The target is a putative HNH endonuclease. Its binding site spans short helices, a strand and adjoining loops, with exposed hydrophobic side chains among polar and charged ones.

Target sequence: MKWVKIKDFTNYSVSEYGDVRNDGTERILAKLFDKDSYVRYNLYKNGKMYTLKAHRLVAKHFLNKVEGKEFVNHIDENKQNNHFLNLEWCTQRENINHGTRNDKVSRAQSKEVEQYDLQGNLLNIFYGTKEAERSTGINQGNISKCCTGRYKSAGGYVWKYTD

Starting design, an 89-residue minibinder: MKEIIKVLKAILDELEEIILALKRIVNILYNILINEPDKLSPEERKKLQKVYNIADKILKFFLSLYFKILKIYLEVEEEYKKEEKKKKQ

Two binder helices lie across the site, enclosing target Leu85 at one end and covering target Val105 at the other. All structures and effects on binding are computed, not measured. Each round mutates the best design so far, and only improvements are carried forward. Residues belong to the binder unless marked as the target's.

Round 1 changes Glu16 to Asp and Gln49 to Ala. Glu16 rests on target Leu85, and Gln49 on target Val105 and Gln109. The pair is predicted to weaken the interaction. Asp16 keeps its contact, but Ala49 no longer reaches target Val105, which may explain the loss.

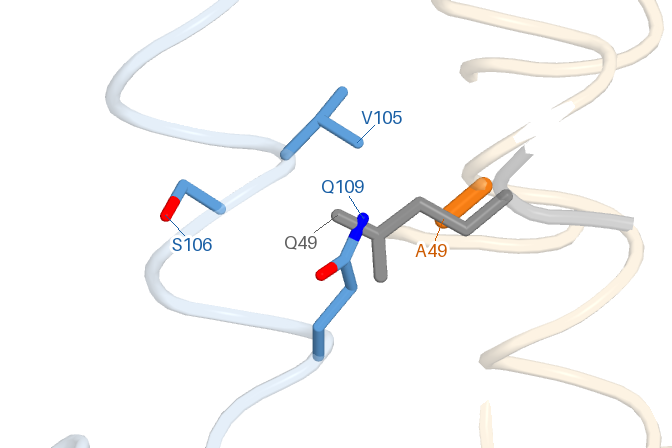
Gln49 (gray) to Ala (orange), with target Val105, Ser106 and Gln109 in blue. Each close-up shows one of several predicted models, with close polar atoms joined by dashes; the discussion ignores those that don't recur across predictions.

Round 2 changes Ile19 to Leu, Ser41 to Met, Arg45 to Trp and Asp56 to Tyr. Ile19 touches target Leu85, Ser41 has no steady partner, Arg45 grazes target Ala108 and Tyr127, and Asp56 hydrogen-bonds to target Asn102. Predicted binding is reduced. Trp45 settles against target Ala108 and Gln109, perhaps too little to offset the lost hydrogen bond at position 56 or the altered shape at 19.

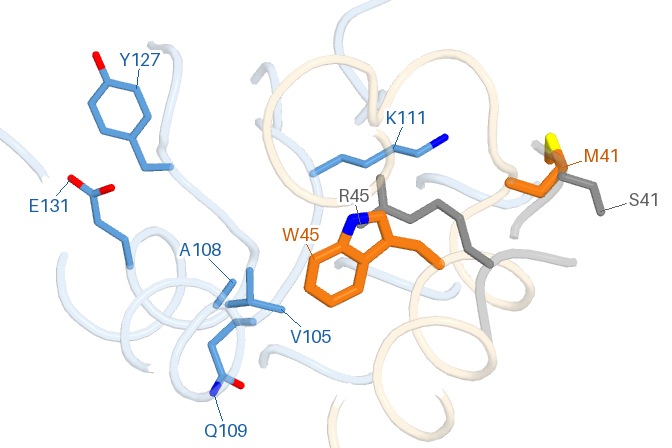
Arg45 to Trp and Ser41 to Met, with target Ala108, Gln109 and Tyr127.

Round 3 changes Leu20, against target Leu85, to Ala, and Gln49, against target Val105 and Gln109, to Asp. When these are introduced, modelled binding declines. Neither shorter side chain holds a contact, suggesting poorer packing at both ends of the site.

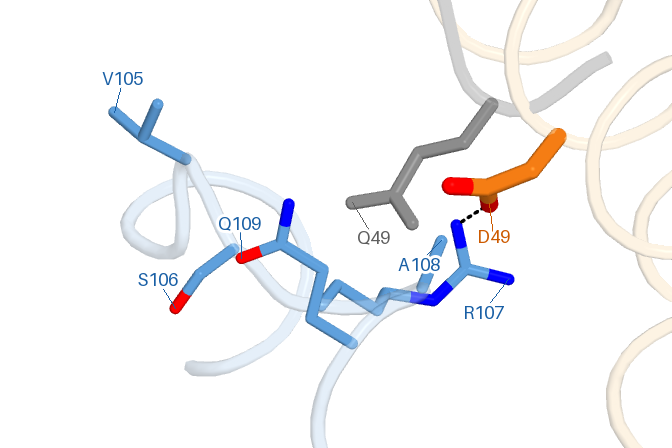
Gln49 to Asp, with target Val105 and Gln109.

Round 4 changes Glu16 to Lys, Ile19 to Gln, Tyr30 to Phe and the noncontacting Pro42 to Ser. The first two touch target Leu85, while Tyr30 hydrogen-bonds to target Glu94 and Lys104. Affinity is expected to fall sharply. No reliable pose emerges; polar Gln19 beside a leucine is one possible cause.

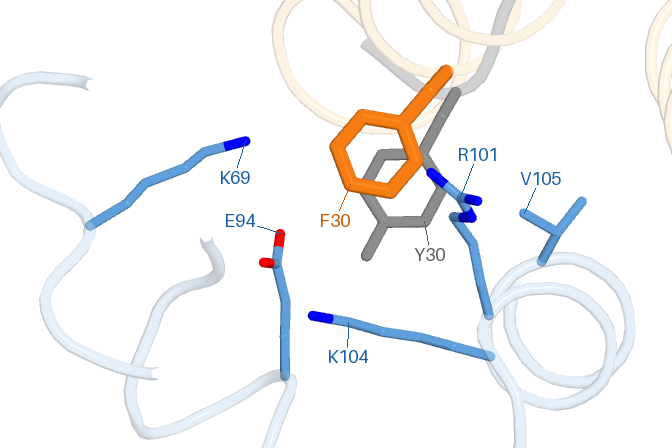
Tyr30 to Phe, overlaid on the earlier pose, with target Glu94 and Lys104.

Round 5 changes Glu16, on target Leu85, to Lys, and Gln49, on target Val105 and Gln109, to Glu. The computed interface is about as strong as before. Lys16 still meets target Leu85 and Glu49 target Val105, so reach may matter more than charge here.

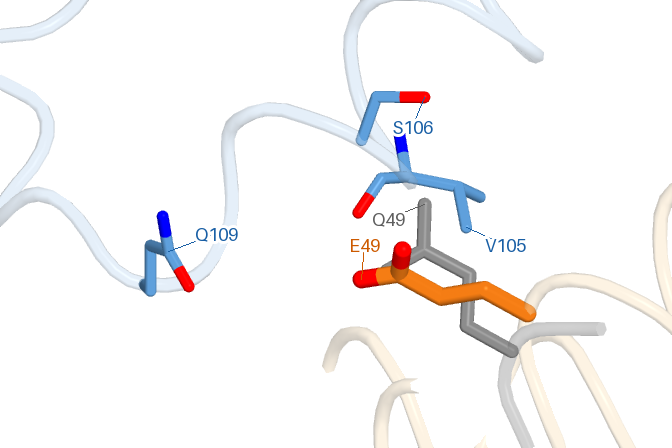
Gln49 to Glu, with target Val105, Ser106 and Gln109.

Round 6 changes Leu20 to Phe, Tyr30 to Arg, Asp38 to Asn and Pro42 to Trp. Leu20 touches target Leu85 and Tyr30 lies on target Glu94, Arg101 and Val105; the others lack steady partners. All told, the variant is predicted to bind much the same. In a shifted pose, Phe20 adds target Phe84, Arg30 forms a salt bridge with target Glu88, and Trp42 reaches target Ile125 and Phe126. Lost packing on target Val105 may cancel these gains.

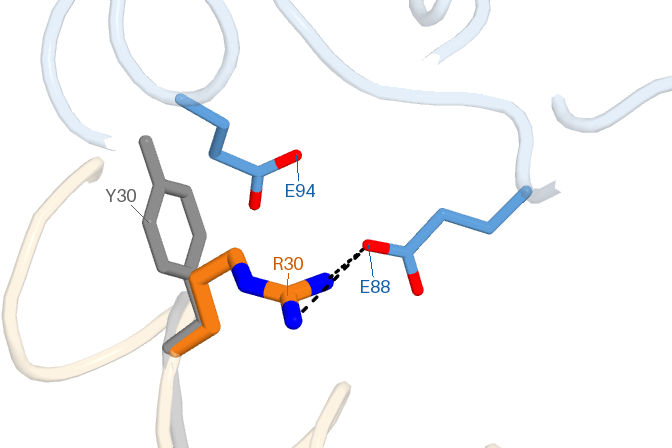
Tyr30 to Arg, with target Glu88 and Glu94 and the old binder overlaid on the new pose.

Round 7 changes Asp38 to Arg, Pro42 to Tyr, Leu70 to Tyr and Leu74 to Val. Only the leucines have a steady partner, target Tyr17. The set weakens the predicted interaction. Arg38 and Tyr42 reach target Ile125 and Lys111, respectively, but Val74 loses contact. Since bulkier Tyr70 stays against target Tyr17, a poorer fit there is possible.

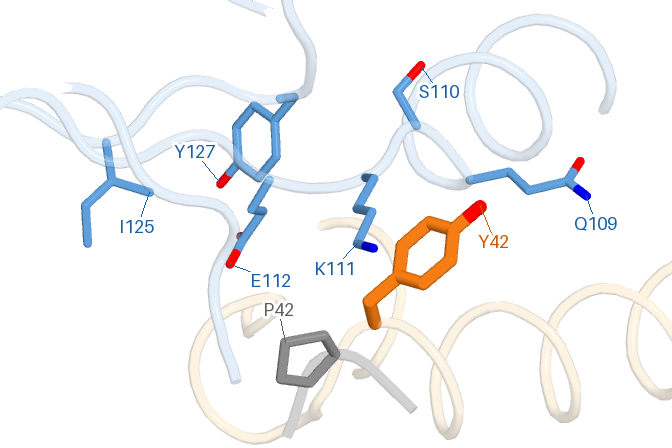
Pro42 to Tyr, with target Lys111 and Ile125.

Round 8 changes Gln49 to Tyr, Tyr66 to Arg, Phe67 to Tyr and Leu74 to Glu. Gln49 touches target Val105, Leu74 touches target Tyr17, and the two rings cover target Asn81, His83, Leu85 and Asn86. Computed binding is greatly reduced. The binder cannot be placed with confidence, possibly because its aromatic packing is disrupted.

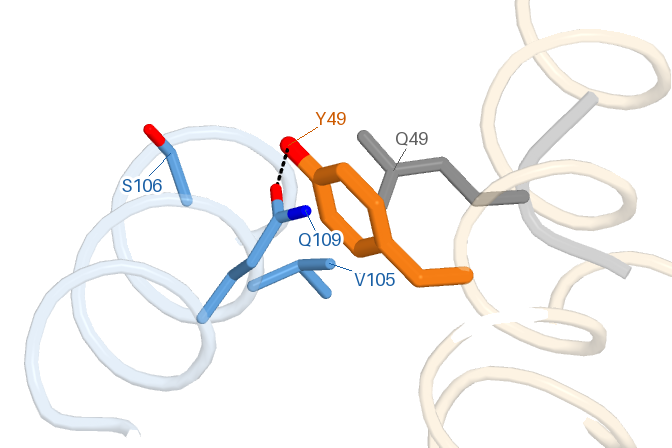
Gln49 to Tyr, with target Val105, Ser106 and Gln109.

Round 9 changes the noncontacting Glu43 to Asp and Tyr66 to Glu. Tyr66 hydrogen-bonds to target His83 and lies against it and target Leu85. With these in place, predicted binding declines steeply, leaving no dependable pose. Glu66 is the likelier cause, since a carboxylate replaces a broad packing surface.

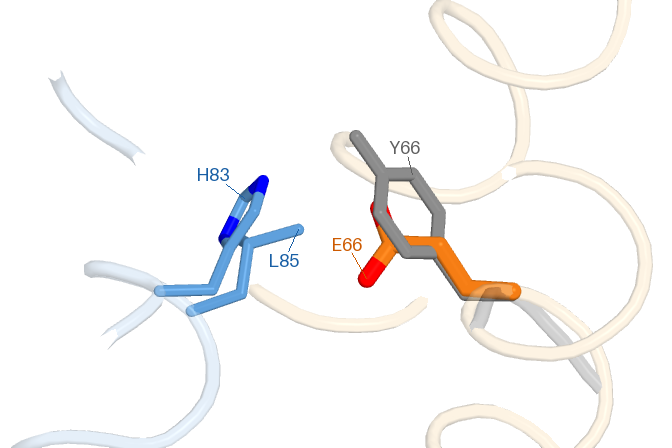
Tyr66 to Glu, overlaid on the earlier pose, with target His83 and Leu85.

Round 10 changes Glu16, on target Leu85, to Gln, and the noncontacting loop residue Pro37 to Asp. Affinity is expected to stay roughly level. Gln16 also touches target Phe84, and the negative charge at this position again appears dispensable.

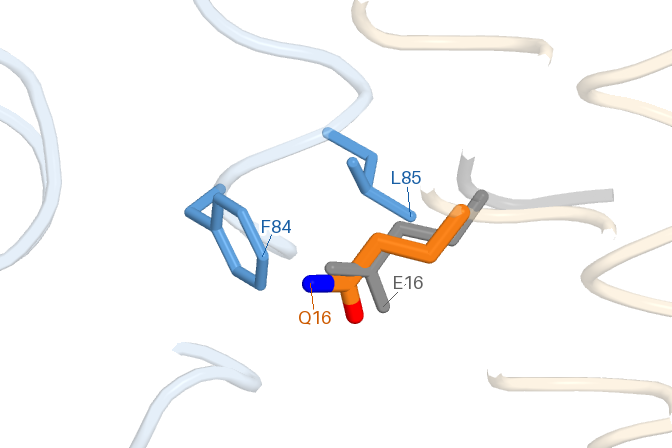
Glu16 to Gln, with target Phe84 and Leu85.

Round 11 changes Ile19, on target Leu85, to Met, and Asp56, hydrogen-bonded to target Asn102, to Asn. The modelled interface becomes far weaker. Both interactions survive and only some packing at position 56 disappears, so the contacts explain little. The branched shape of Ile19 or the charge of Asp56 may matter.

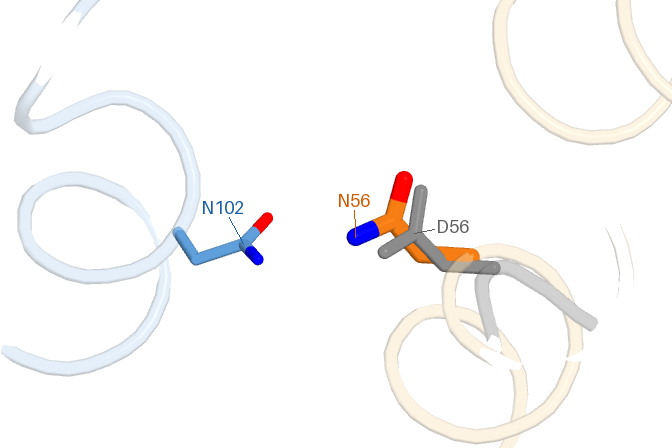
Asp56 to Asn, with target Asn102.

Round 12 changes Tyr30, hydrogen-bonded to target Glu94 and Lys104, to Met, and Leu70, on target Tyr17, to Ser. Overall, the variant is predicted to bind more strongly, and it becomes the best design so far. Met30 lies against target Glu94, and Ser70 hydrogen-bonds to target Tyr17. The pose shifts: Asn35 bonds to target Glu94 and Leu59 meets target Ile75, while Asp56 loses its bond to target Asn102. Flexible methionine and small serine may let the helices seat better, though neither is tested alone.

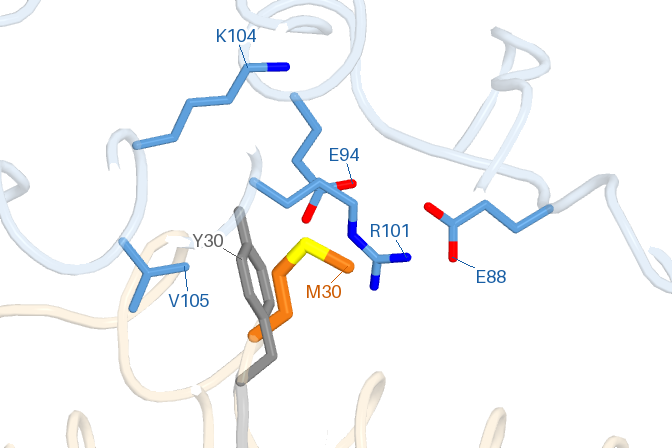
Tyr30 to Met, with target Glu94, Arg101 and Lys104.

Round 13 changes Asn27 to Ala, Ile32 to Leu, Asn35 to Asp and Asn53 to Ser. Asn27 hydrogen-bonds to target Lys69 and Asn35 to target Glu94; Ile32 has no steady partner, and Asn53 grazes target Asn102. The set strengthens the predicted interaction, and all four are carried forward. Ala27 makes no contact, Asp35 hydrogen-bonds to target Thr91, and Lys60 gains a salt bridge with target Glu77. These gains may outweigh repulsion between Asp35 and target Glu94.

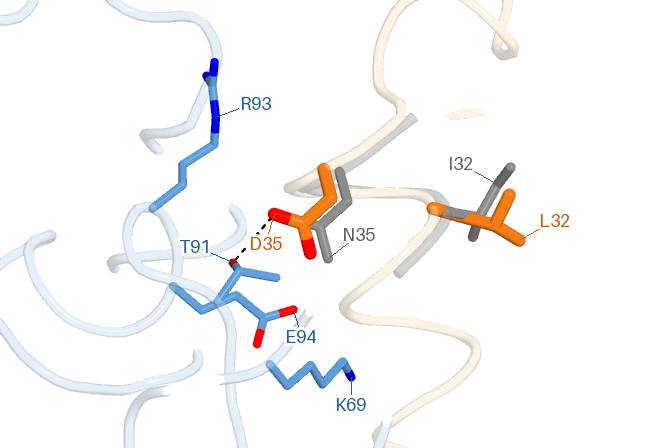
Asn35 to Asp and Ile32 to Leu, with target Thr91, Arg93 and Glu94.

Round 14 changes Leu63, on target Ile75 and Leu85, to Lys, and Phe67, on target Asn81, His83 and Asn86, to Tyr. Predicted binding is much reduced, with no trustworthy pose. Burying a charge between hydrophobic side chains is probably costly, although the added hydroxyl could contribute.

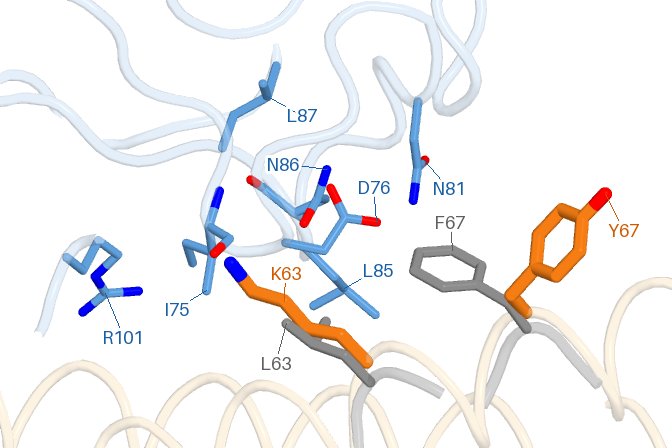
Phe67 to Tyr and Leu63 to Lys, overlaid on the earlier pose, with target Ile75, Asn81 and Leu85.

Round 15 changes Glu16 to Phe, the noncontacting Ala27 to Glu, Leu59 to Tyr and Leu63 to Val. Glu16 touches target Leu85, Leu59 target Ile75, and Leu63 both. When these are introduced, computed binding declines sharply. The pose is uncertain; resizing several side chains may spoil the fit around this hydrophobic patch.

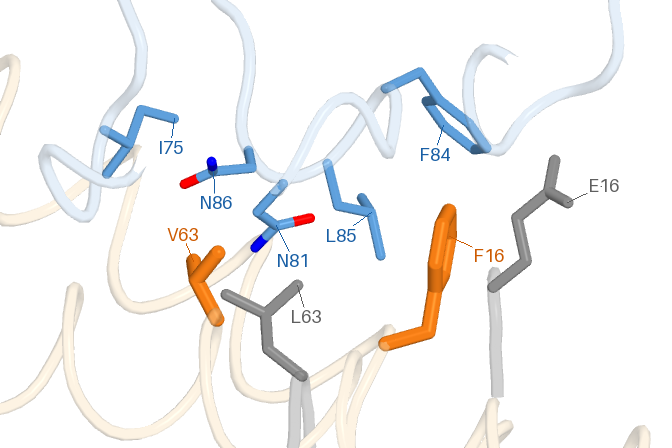
Leu63 to Val and Glu16 to Phe, with target Ile75, Phe84 and Leu85.

Round 16 changes Leu33 to Phe, Lys60 to Ser, Leu63 to Lys and Phe67 to Met. Their partners include target Val105, Glu77, Leu85 and His83, respectively. Affinity is expected to drop greatly, and no reliable complex is found. Lys63 is again a suspect, alongside removal of a salt bridge and an aromatic ring.

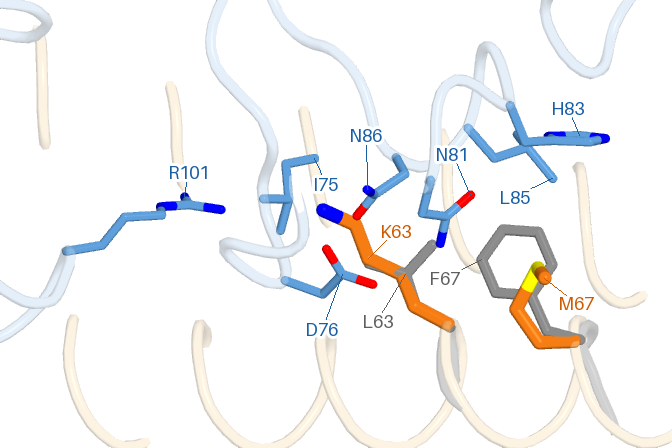
Phe67 to Met and Leu63 to Lys, overlaid on the earlier pose, with target Ile75, His83 and Leu85.

Round 17 changes Asn31, which brushes target Glu94, to Asp, and the noncontacting Leu48 to Ala. The modelled interface is neither clearly stronger nor weaker. Asp31 forms a salt bridge with target Lys69 but sits near target Glu94, so attraction and repulsion may cancel.

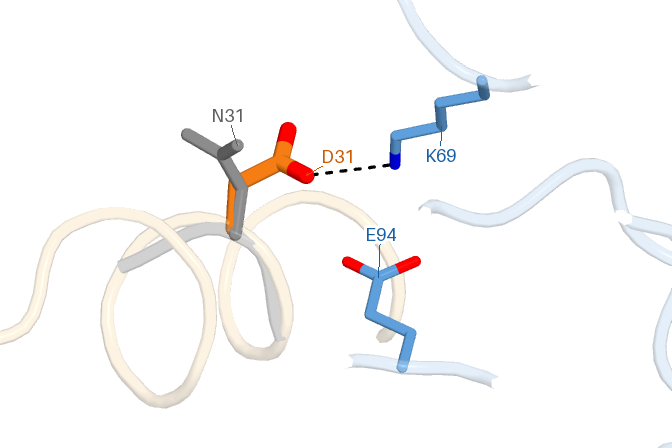
Asn31 to Asp, with target Lys69 and Glu94.

Round 18 changes Glu16, on target Leu85, to Met, and the noncontacting Glu36 to His. On balance, the variant is predicted to bind more weakly. Met16 adds target Phe84, but the pose shifts, and target Arg101 loses its hydrogen bond with Tyr52 and salt bridge with Asp56. A new bridge from Arg45 to target Glu112 apparently fails to compensate.

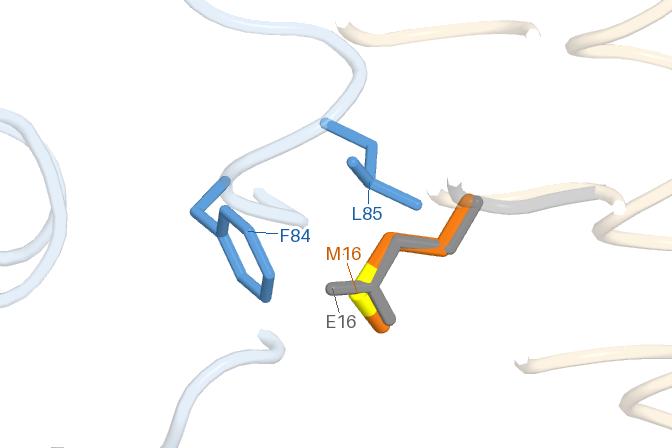
Glu16 to Met, with target Phe84 and Leu85 and the old binder overlaid on the new pose.

The best design overall comes from round 13 and carries Asn27 to Ala, Tyr30 to Met, Ile32 to Leu, Asn35 to Asp, Asn53 to Ser and Leu70 to Ser.

Final sequence: MKEIIKVLKAILDELEEIILALKRIVAILMNLLIDEPDKLSPEERKKLQKVYSIADKILKFFLSLYFKISKIYLEVEEEYKKEEKKKKQ

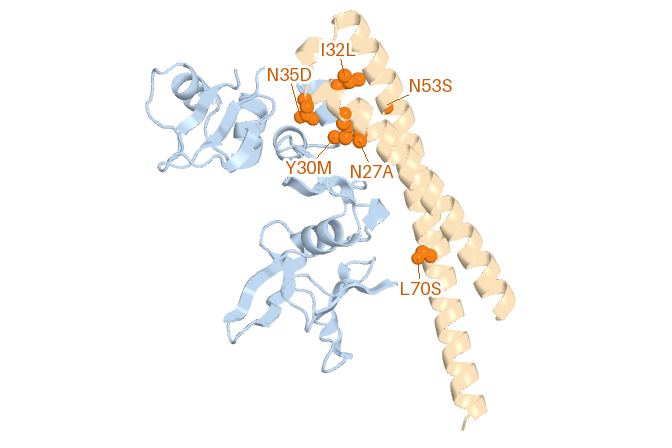
The final complex, with the target pale blue, the binder pale orange and side chains that differ from the start as orange spheres.

The predictions favor a binder that surrounds target Leu85 and Ile75 with aliphatic side chains (Ile19, Leu20, Leu59 and Leu63) and sets the rings of Tyr66 and Phe67 against target His83. Polar contacts frame this core: Lys23 bonds to the backbone around target Leu85, Lys60 pairs with target Glu77, and Tyr52 and Asp56 engage target Arg101. Leu33, Ile34 and Tyr52 cover target Val105. Flexible Met30 and small, polar Ser70 are favored as a pair, and Asp35 as part of its set, while position 16 appears to accept Glu, Gln or Lys.

The predictions disfavor variants that put charge at 63 or 66, shorten 20 and 49 together, or replace both Ile19 and Asp56, though each lesson rests on combined mutations. Bulky additions at peripheral positions such as 42 and 45 make new contacts, but bring no predicted gain in the combinations tried.